One arginine stands out on this isochorismatase family protein from Hyphomicrobiales: it projects from a helix toward three acidic side chains of the starting antibody Fv. All structures and binding effects here come from computation, and none has been measured.

Target: MSLPTKLVVVMAFDLADNGELAPAFDAVQFDSEERALRSARDLSRKHHGVIAWSRDAEPNIGEYGPPTTIFQSGEIPDME

Starting Fv: VH: QVQLTESGPGLVAPSQSLSITCTVSGFSLDSYDMHWVRQPPGKGLEWLVVIEDDDKKYYNSALKSRLSISKDNSKSQVFLKMNSLQTDDTAMYYCARSDDLMYWGQGTTLTVSS VL: DIELTQSPATLSVTPGDSVSLSCRASQSVYNGLHWYQQKSHESPRLLIKYGVLHDSGIPSRFSGSGSGTDFTLSINSVETEDFGMYFCQQDSRNVYTFGGGTKLEIK

Here is the predicted structure of the unmutated complex.
């Protein structure tokens, strides 16, 4: 049984001049949930909203686990 | 107003142990990770150790047996201790705060000489 | 441990030239790579984080690209204040590693 592939991502958002949330940068990927958590915490001190999330993936069989929030701070757009 | 200031003995004989102190201001050590990095004269940067805000510690594997790190949040200080000093431990020693705007102190020089 | 190999070791240029500095990781660090500048007699200064993101206050002539194992720091139209050492650093797996550095010097 192969180990699942895990996708780990951090996103950050700032308020634009019109008051809407805009991405501060393109989503960044990490090798572990711990690294993403610590990076998201650091980013939360500089950005209006930050989210870190992960999902399991088994790309060889096309299966994907549900997204799990690792860290959330401030205001983020509706992702769903 | 984030400031980091390293202090140490300056000159130490081989085989002795030392303690170098980083005194910080403008933030709480309970909220940030703190690193030690050294730079031998004319050479590159070498990461030594991190103490995280929750007191987890990770070490440069080649130096782990000689290093320890601790902090005292009430004094706003981080301590690096290093045993069995040799002449090739001569370097500038920096403390740094890990975040998006990683802050570095000015460094303190350690010379290991007989 | 993850090794970072920077190339070239020295890059001699005239102000106004555009240059690229390379950092290669021995295994994937995803976006966990950062670039620092160190001028003579100064502490290092963060330039680029996560391979691609400008740090606050960094001139737009600096840019980062790459992910995984191959990373590039680009300086568009080098200025005289840009001469000095450049280091890449990774923090994957809670172990921090610096590359050996690239010296940017005036031709």
């Amino acid at each position: 049984m192969s180990l699942p592939t895990k996708l780990v991502v951090v996103m950050a958002f700032d308020l634009a001049d019109n008051g809407e949330l805009a991405p501060a940068f393109d989503a960044v990927q990490f090798d572990s949930e711990e690294r993403a958590l610590r990076s998201a915490r650091d980013l939360s001190r500089k950005h209006h909203g930050v989210i870190a999330w992960s999902r399991d993936a088994e790309p060889n069989i096309g299966e994907y686990g549900p997204p799990t929030t690792i860290f959330q701070s401030g205001e983020i757009p509706d992702m769903e | 107003q984030v400031q980091l200031t390293e202090s140490g003995p300056g000159l130490v004989a081989p085989s002795q142990s030392l303690s170098i102190t980083c005194t910080v201001s403008g933030f709480s050590l309970d909220s940030y990770d703190m690193h030690w990095v050294r730079q031998p004269p004319g050479k590159g940067l070498e990461w030594l150790v991190v103490i995280e805000d929750d007191d987890k510690k990770y070490y440069n594997s080649a130096l782990k047996s000689r290093l320890s790190i601790s902090k005292d949040n009430s004094k706003s200080q981080v301590f690096l201790k290093m045993n069995s000093l040799q002449t090739d431990d001569t370097a500038m020693y920096y403390c740094a705060r890990s975040d998006d705007l990683m802050y570095w102190g000015q460094g303190t020089t350690l010379t290991v000489s007989s | 441990d993850i090794e970072l190999t920077q190339s070239p070791a020295t890059l001699s240029v005239t102000p106004g030239d555009s240059v690229s500095l390379s950092c290669r990781a021995s295994q994937s660090v995803y976006n966990g790579l950062h670039w620092y500048q160190q001028k003579s007699h100064e502490s290092p200064r963060l330039l680029i984080k996560y391979g691609v993101l400008h740090d606050s206050g960094i001139p737009s002539r600096f840019s980062g690209s790459g992910s995984g194992t191959d990373f590039t720091l680009s300086i568009n139209s080098v200025e005289t204040e840009d001469f000095g050492m450049y280091f890449c650093q990774q923090d994957s797996r809670n172990v921090y590693t610096f590359g050996g550095g690239t010296k940017l010097e005036i031709k």

Numbering is sequential along each chain. That arginine, R38, shares a helical face with E34, R35, D42, R45 and K46. Nearby, target residues V28 to F30 form a strand. Each design is compared with its parent, the best so far.

## Design 1

Heavy-chain E52→K with light-chain R93→W makes predicted binding much weaker. The variant cannot be placed reliably, so its contacts are unknown. The replacements remove salt bridges to target R38 and D31, and lysine may also repel R38.

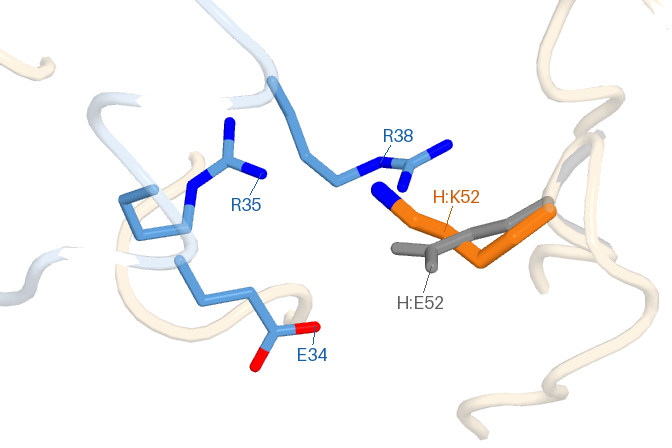
Heavy-chain E52→K laid onto the parent's pose near target E34, R35 and R38, with the old side chain gray, the new orange and the target blue. Throughout, dashed lines are the polar contacts of just the one model drawn; the discussion ignores those that don't recur across predictions.

## Design 2

With heavy-chain E52→W and D99→T, the modelled interaction gets stronger, and both carry forward. In CDR-H2, E52 paired with target R38 but sat near the like-charged E34. Tryptophan lies against both, plausibly relieving repulsion while adding contact. Position 99 in CDR-H3 only grazes the target before and after, though its share cannot be separated.

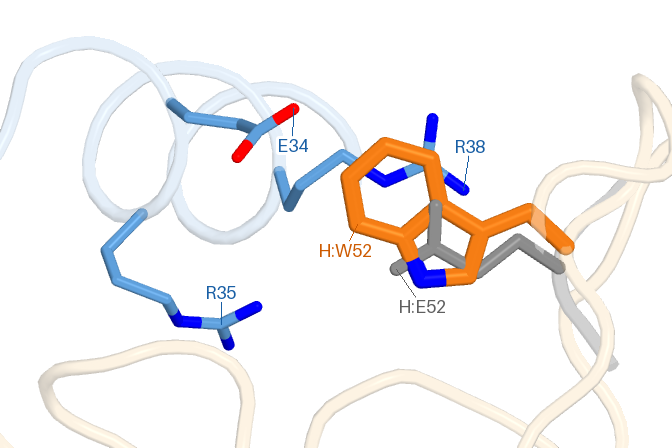
Heavy-chain E52→W with target E34, R35 and R38.

## Design 3

Light-chain Y30→A plus D91→H is predicted to bind far more weakly. In CDR-L1, alanine still meets target Q29 and F30 but no longer reaches D31. In CDR-L3, histidine keeps the backbone hydrogen bond to target R35 without the salt bridge. The missing tyrosine ring or histidine's bulk could be responsible.

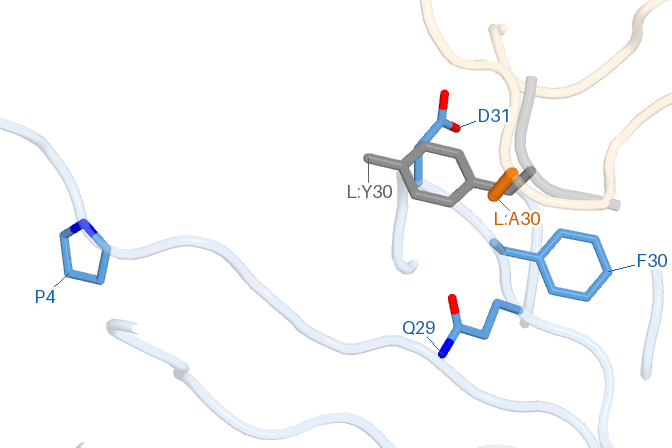
Light-chain Y30→A with target Q29, F30 and D31.

## Design 4

After heavy-chain Y32→F and D53→G, predicted binding is much weaker. Phenylalanine rests on target R45 as tyrosine did, whereas glycine gives up salt bridges to R38 and R41. Losing the acid between two arginines seems the likelier cause.

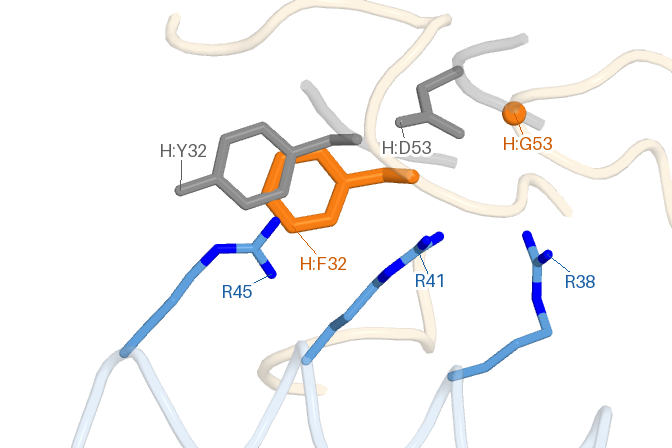
Heavy-chain D53→G and Y32→F with target R38, R41 and R45.

## Design 5

Heavy-chain W52→N and light-chain S92→N make the modelled interaction far weaker. The smaller heavy-chain residue touches target R38 but leaves E34. Light-chain N92 gains contact with target D31, while light-chain N31 loses its backbone hydrogen bond to Q29. Either replacement may contribute.

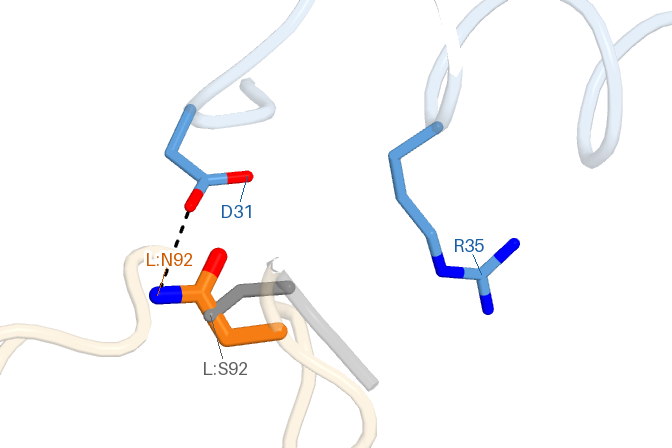
Light-chain S92→N with target D31 and R35.

## Design 6

Light-chain V52→F is predicted to bind more tightly and becomes the parent. This CDR-L2 valine had no lasting target contact. Phenylalanine reaches target F25, D26 and V28, and light-chain Y50 now meets V28 too. The ring probably helps by covering a largely nonpolar patch beyond valine's reach.

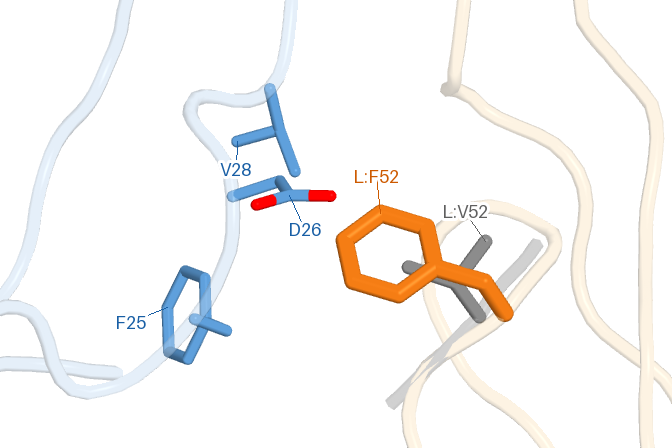
Light-chain V52→F with target F25, D26 and V28.

## Design 7

Pairing light-chain N31→I with N94→D leaves predicted binding much weaker, with no dependable model of the complex. N31 hydrogen-bonded to the backbone of target Q29, which an isoleucine side chain cannot do. N94 bonded to target E34 and R35, and aspartate might repel E34.

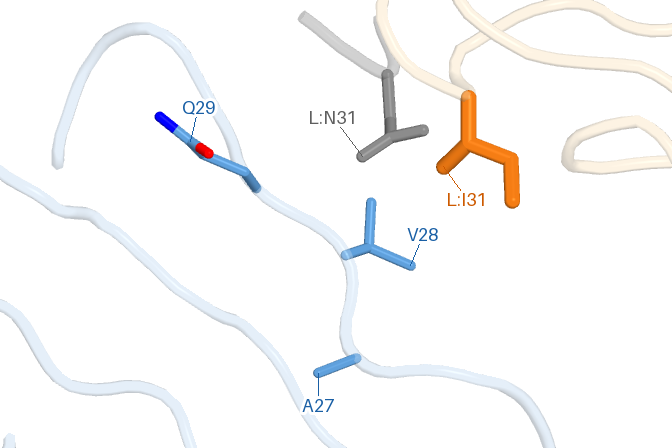
Light-chain N31→I with target A27, V28 and Q29.

## Design 8

The modelled interaction gets much weaker with heavy-chain S98→H and light-chain Y50→T. Position 98 makes only glancing contact either way. Y50 spanned target V28, F30, S39 and L43, while threonine merely brushes V28. Uncovering this mostly hydrophobic surface between strand and helix is the likely cost.

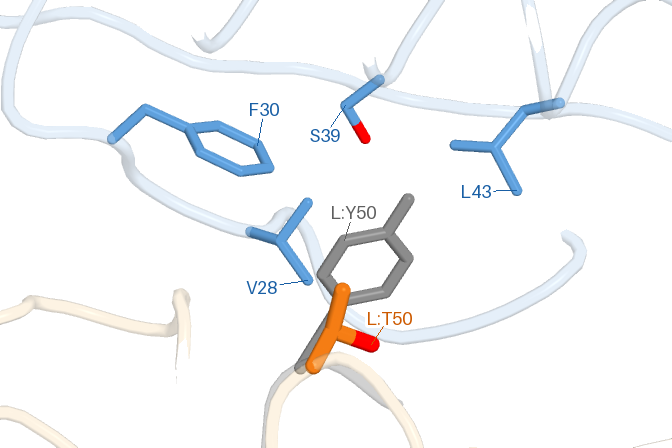
Light-chain Y50→T with target V28, F30, S39 and L43.

## Design 9

Heavy-chain M102→D with light-chain D91→A gives stronger predicted binding, and both are kept. Methionine had no steady contact, but aspartate forms a salt bridge with target K46. Alanine drops the salt bridge to target R35 while retaining the backbone hydrogen bond. Heavy-chain S98 also gains a hydrogen bond to target D42. These gains may outweigh the losses, although neither replacement is tested alone.

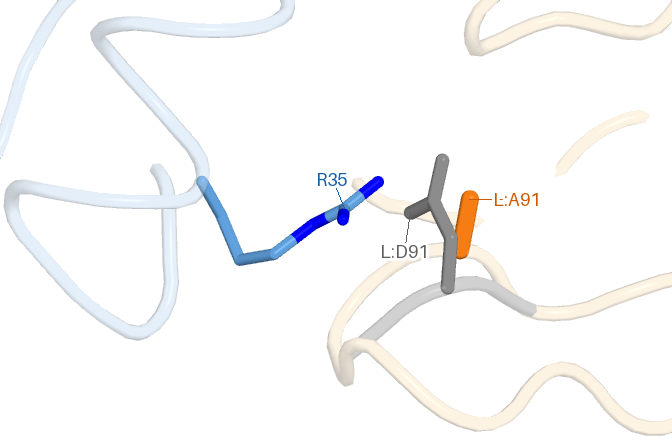
Light-chain D91→A with target R35.

## Design 10

Heavy-chain Y32→W leaves predicted binding about the same, so the parent stays. The larger CDR-H1 ring keeps target R45 and adds D42, with no evident benefit.

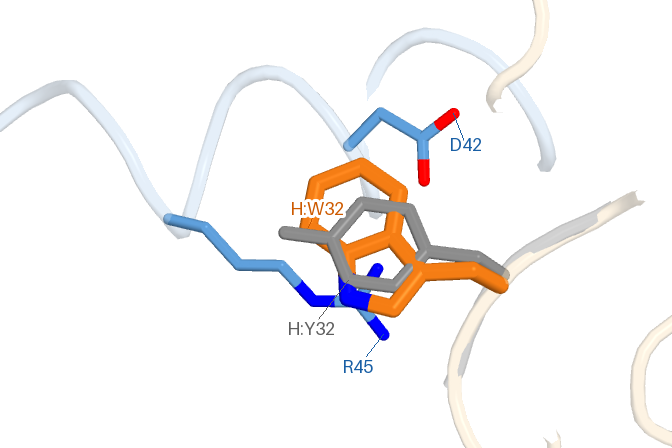
Heavy-chain Y32→W with target D42 and R45.

## Design 11

Light-chain K49→D is predicted to bind much more weakly. At this framework position, a like-charge pairing with target K46 becomes a salt bridge. However, heavy-chain D102 loses its own bridge to K46, and light-chain R93 and N94 lose contacts with target D31 and R35. The two acids may compete for one lysine.

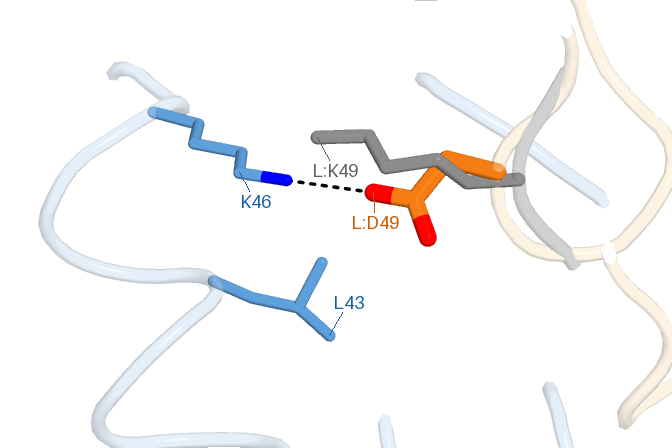
Light-chain K49→D with target L43 and K46, the old binder laid onto the new pose.

## Design 12

With heavy-chain Y58→W, the modelled interaction is essentially unchanged, and the replacement is not kept. The CDR-H2 tyrosine only skimmed target E34 and tryptophan makes no regular contact, so little seems at stake.

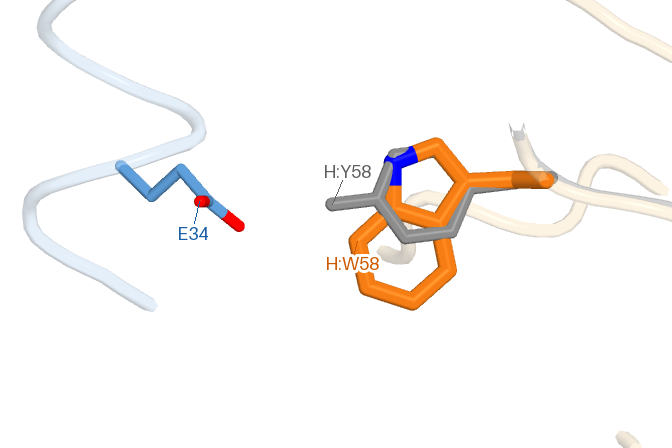
Heavy-chain Y58→W with target E34.

## Design 13

Light-chain K49→W makes predicted binding far weaker. Tryptophan settles against target L43 and K46, but light-chain R93 loses its salt bridge to target D31, and heavy-chain D100 nears the like-charged D42. Both replacements of K49 look favorable locally yet disturb distant contacts, suggesting that the lysine helps position the Fv.

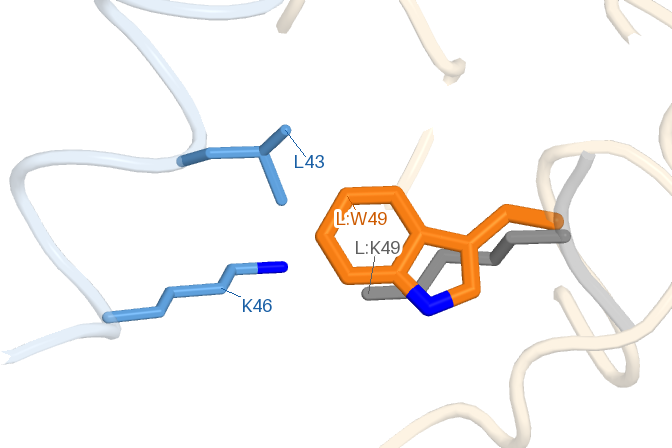
Light-chain K49→W with target L43 and K46.

## Design 14

Heavy-chain S98→A plus light-chain A91→G is predicted to bind about as tightly as the parent, which stays. Glycine preserves the backbone hydrogen bond to target R35, while alanine forfeits serine's bond to D42. At target D31, a light-chain S92 hydrogen bond replaces the R93 salt bridge, perhaps offsetting some loss.

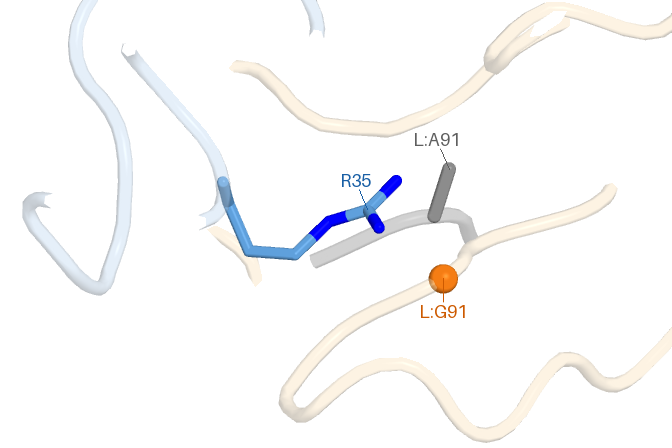
Light-chain A91→G with target R35.

## Design 15

With light-chain G32→F, the modelled interaction gets much weaker. Glycine lay lightly against target Q29. The new ring contacts target F30, but light-chain Y30 loses that contact and N31 loses both hydrogen bonds to Q29. The bulk probably pushes CDR-L1 off the strand.

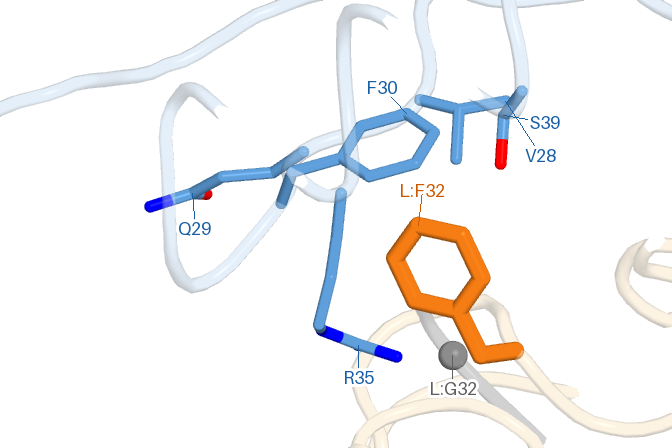
Light-chain G32→F with target V28, Q29, F30, R35 and S39.

## What the predictions favor

Design 9 is the best overall, with a confidently modelled interface and far stronger predicted binding than the start. It carries heavy-chain E52→W, D99→T and M102→D, and light-chain V52→F and D91→A.

Final Fv: VH: QVQLTESGPGLVAPSQSLSITCTVSGFSLDSYDMHWVRQPPGKGLEWLVVIWDDDKKYYNSALKSRLSISKDNSKSQVFLKMNSLQTDDTAMYYCARSTDLDYWGQGTTLTVSS VL: DIELTQSPATLSVTPGDSVSLSCRASQSVYNGLHWYQQKSHESPRLLIKYGFLHDSGIPSRFSGSGSGTDFTLSINSVETEDFGMYFCQQASRNVYTFGGGTKLEIK

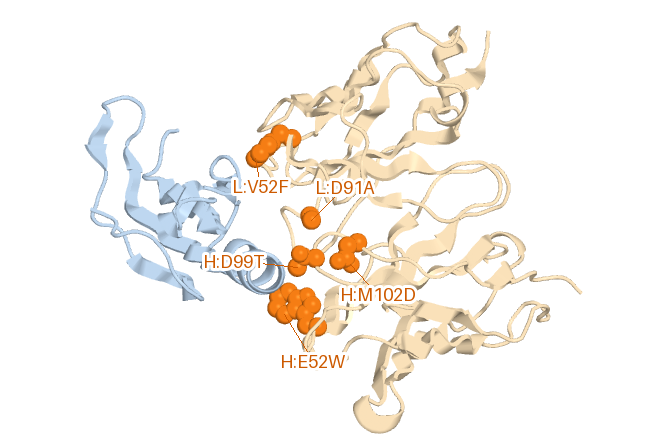
The final complex, with the target pale blue, the binder pale orange and side chains that differ from the start as orange spheres.

Along the target helix, the predictions favor heavy-chain acids at 33 and 53 for R38 and at 102 for K46. They also favor heavy-chain tryptophan at 52 across E34 and R38, and an aromatic at 32 against R45.

Over the strand and its surroundings, they favor light-chain aromatics at 30, 50 and 52, with N31 bonding to the target's Q29 backbone. Light-chain R93 and N94 supply polar partners for target D31, E34 and R35. Light-chain 91 can be small, since it bonds to R35 through its backbone.

The predictions argue against bulk at light-chain 32 and against replacing light-chain K49 with an acid or a large ring, even where the new local contact looks attractive.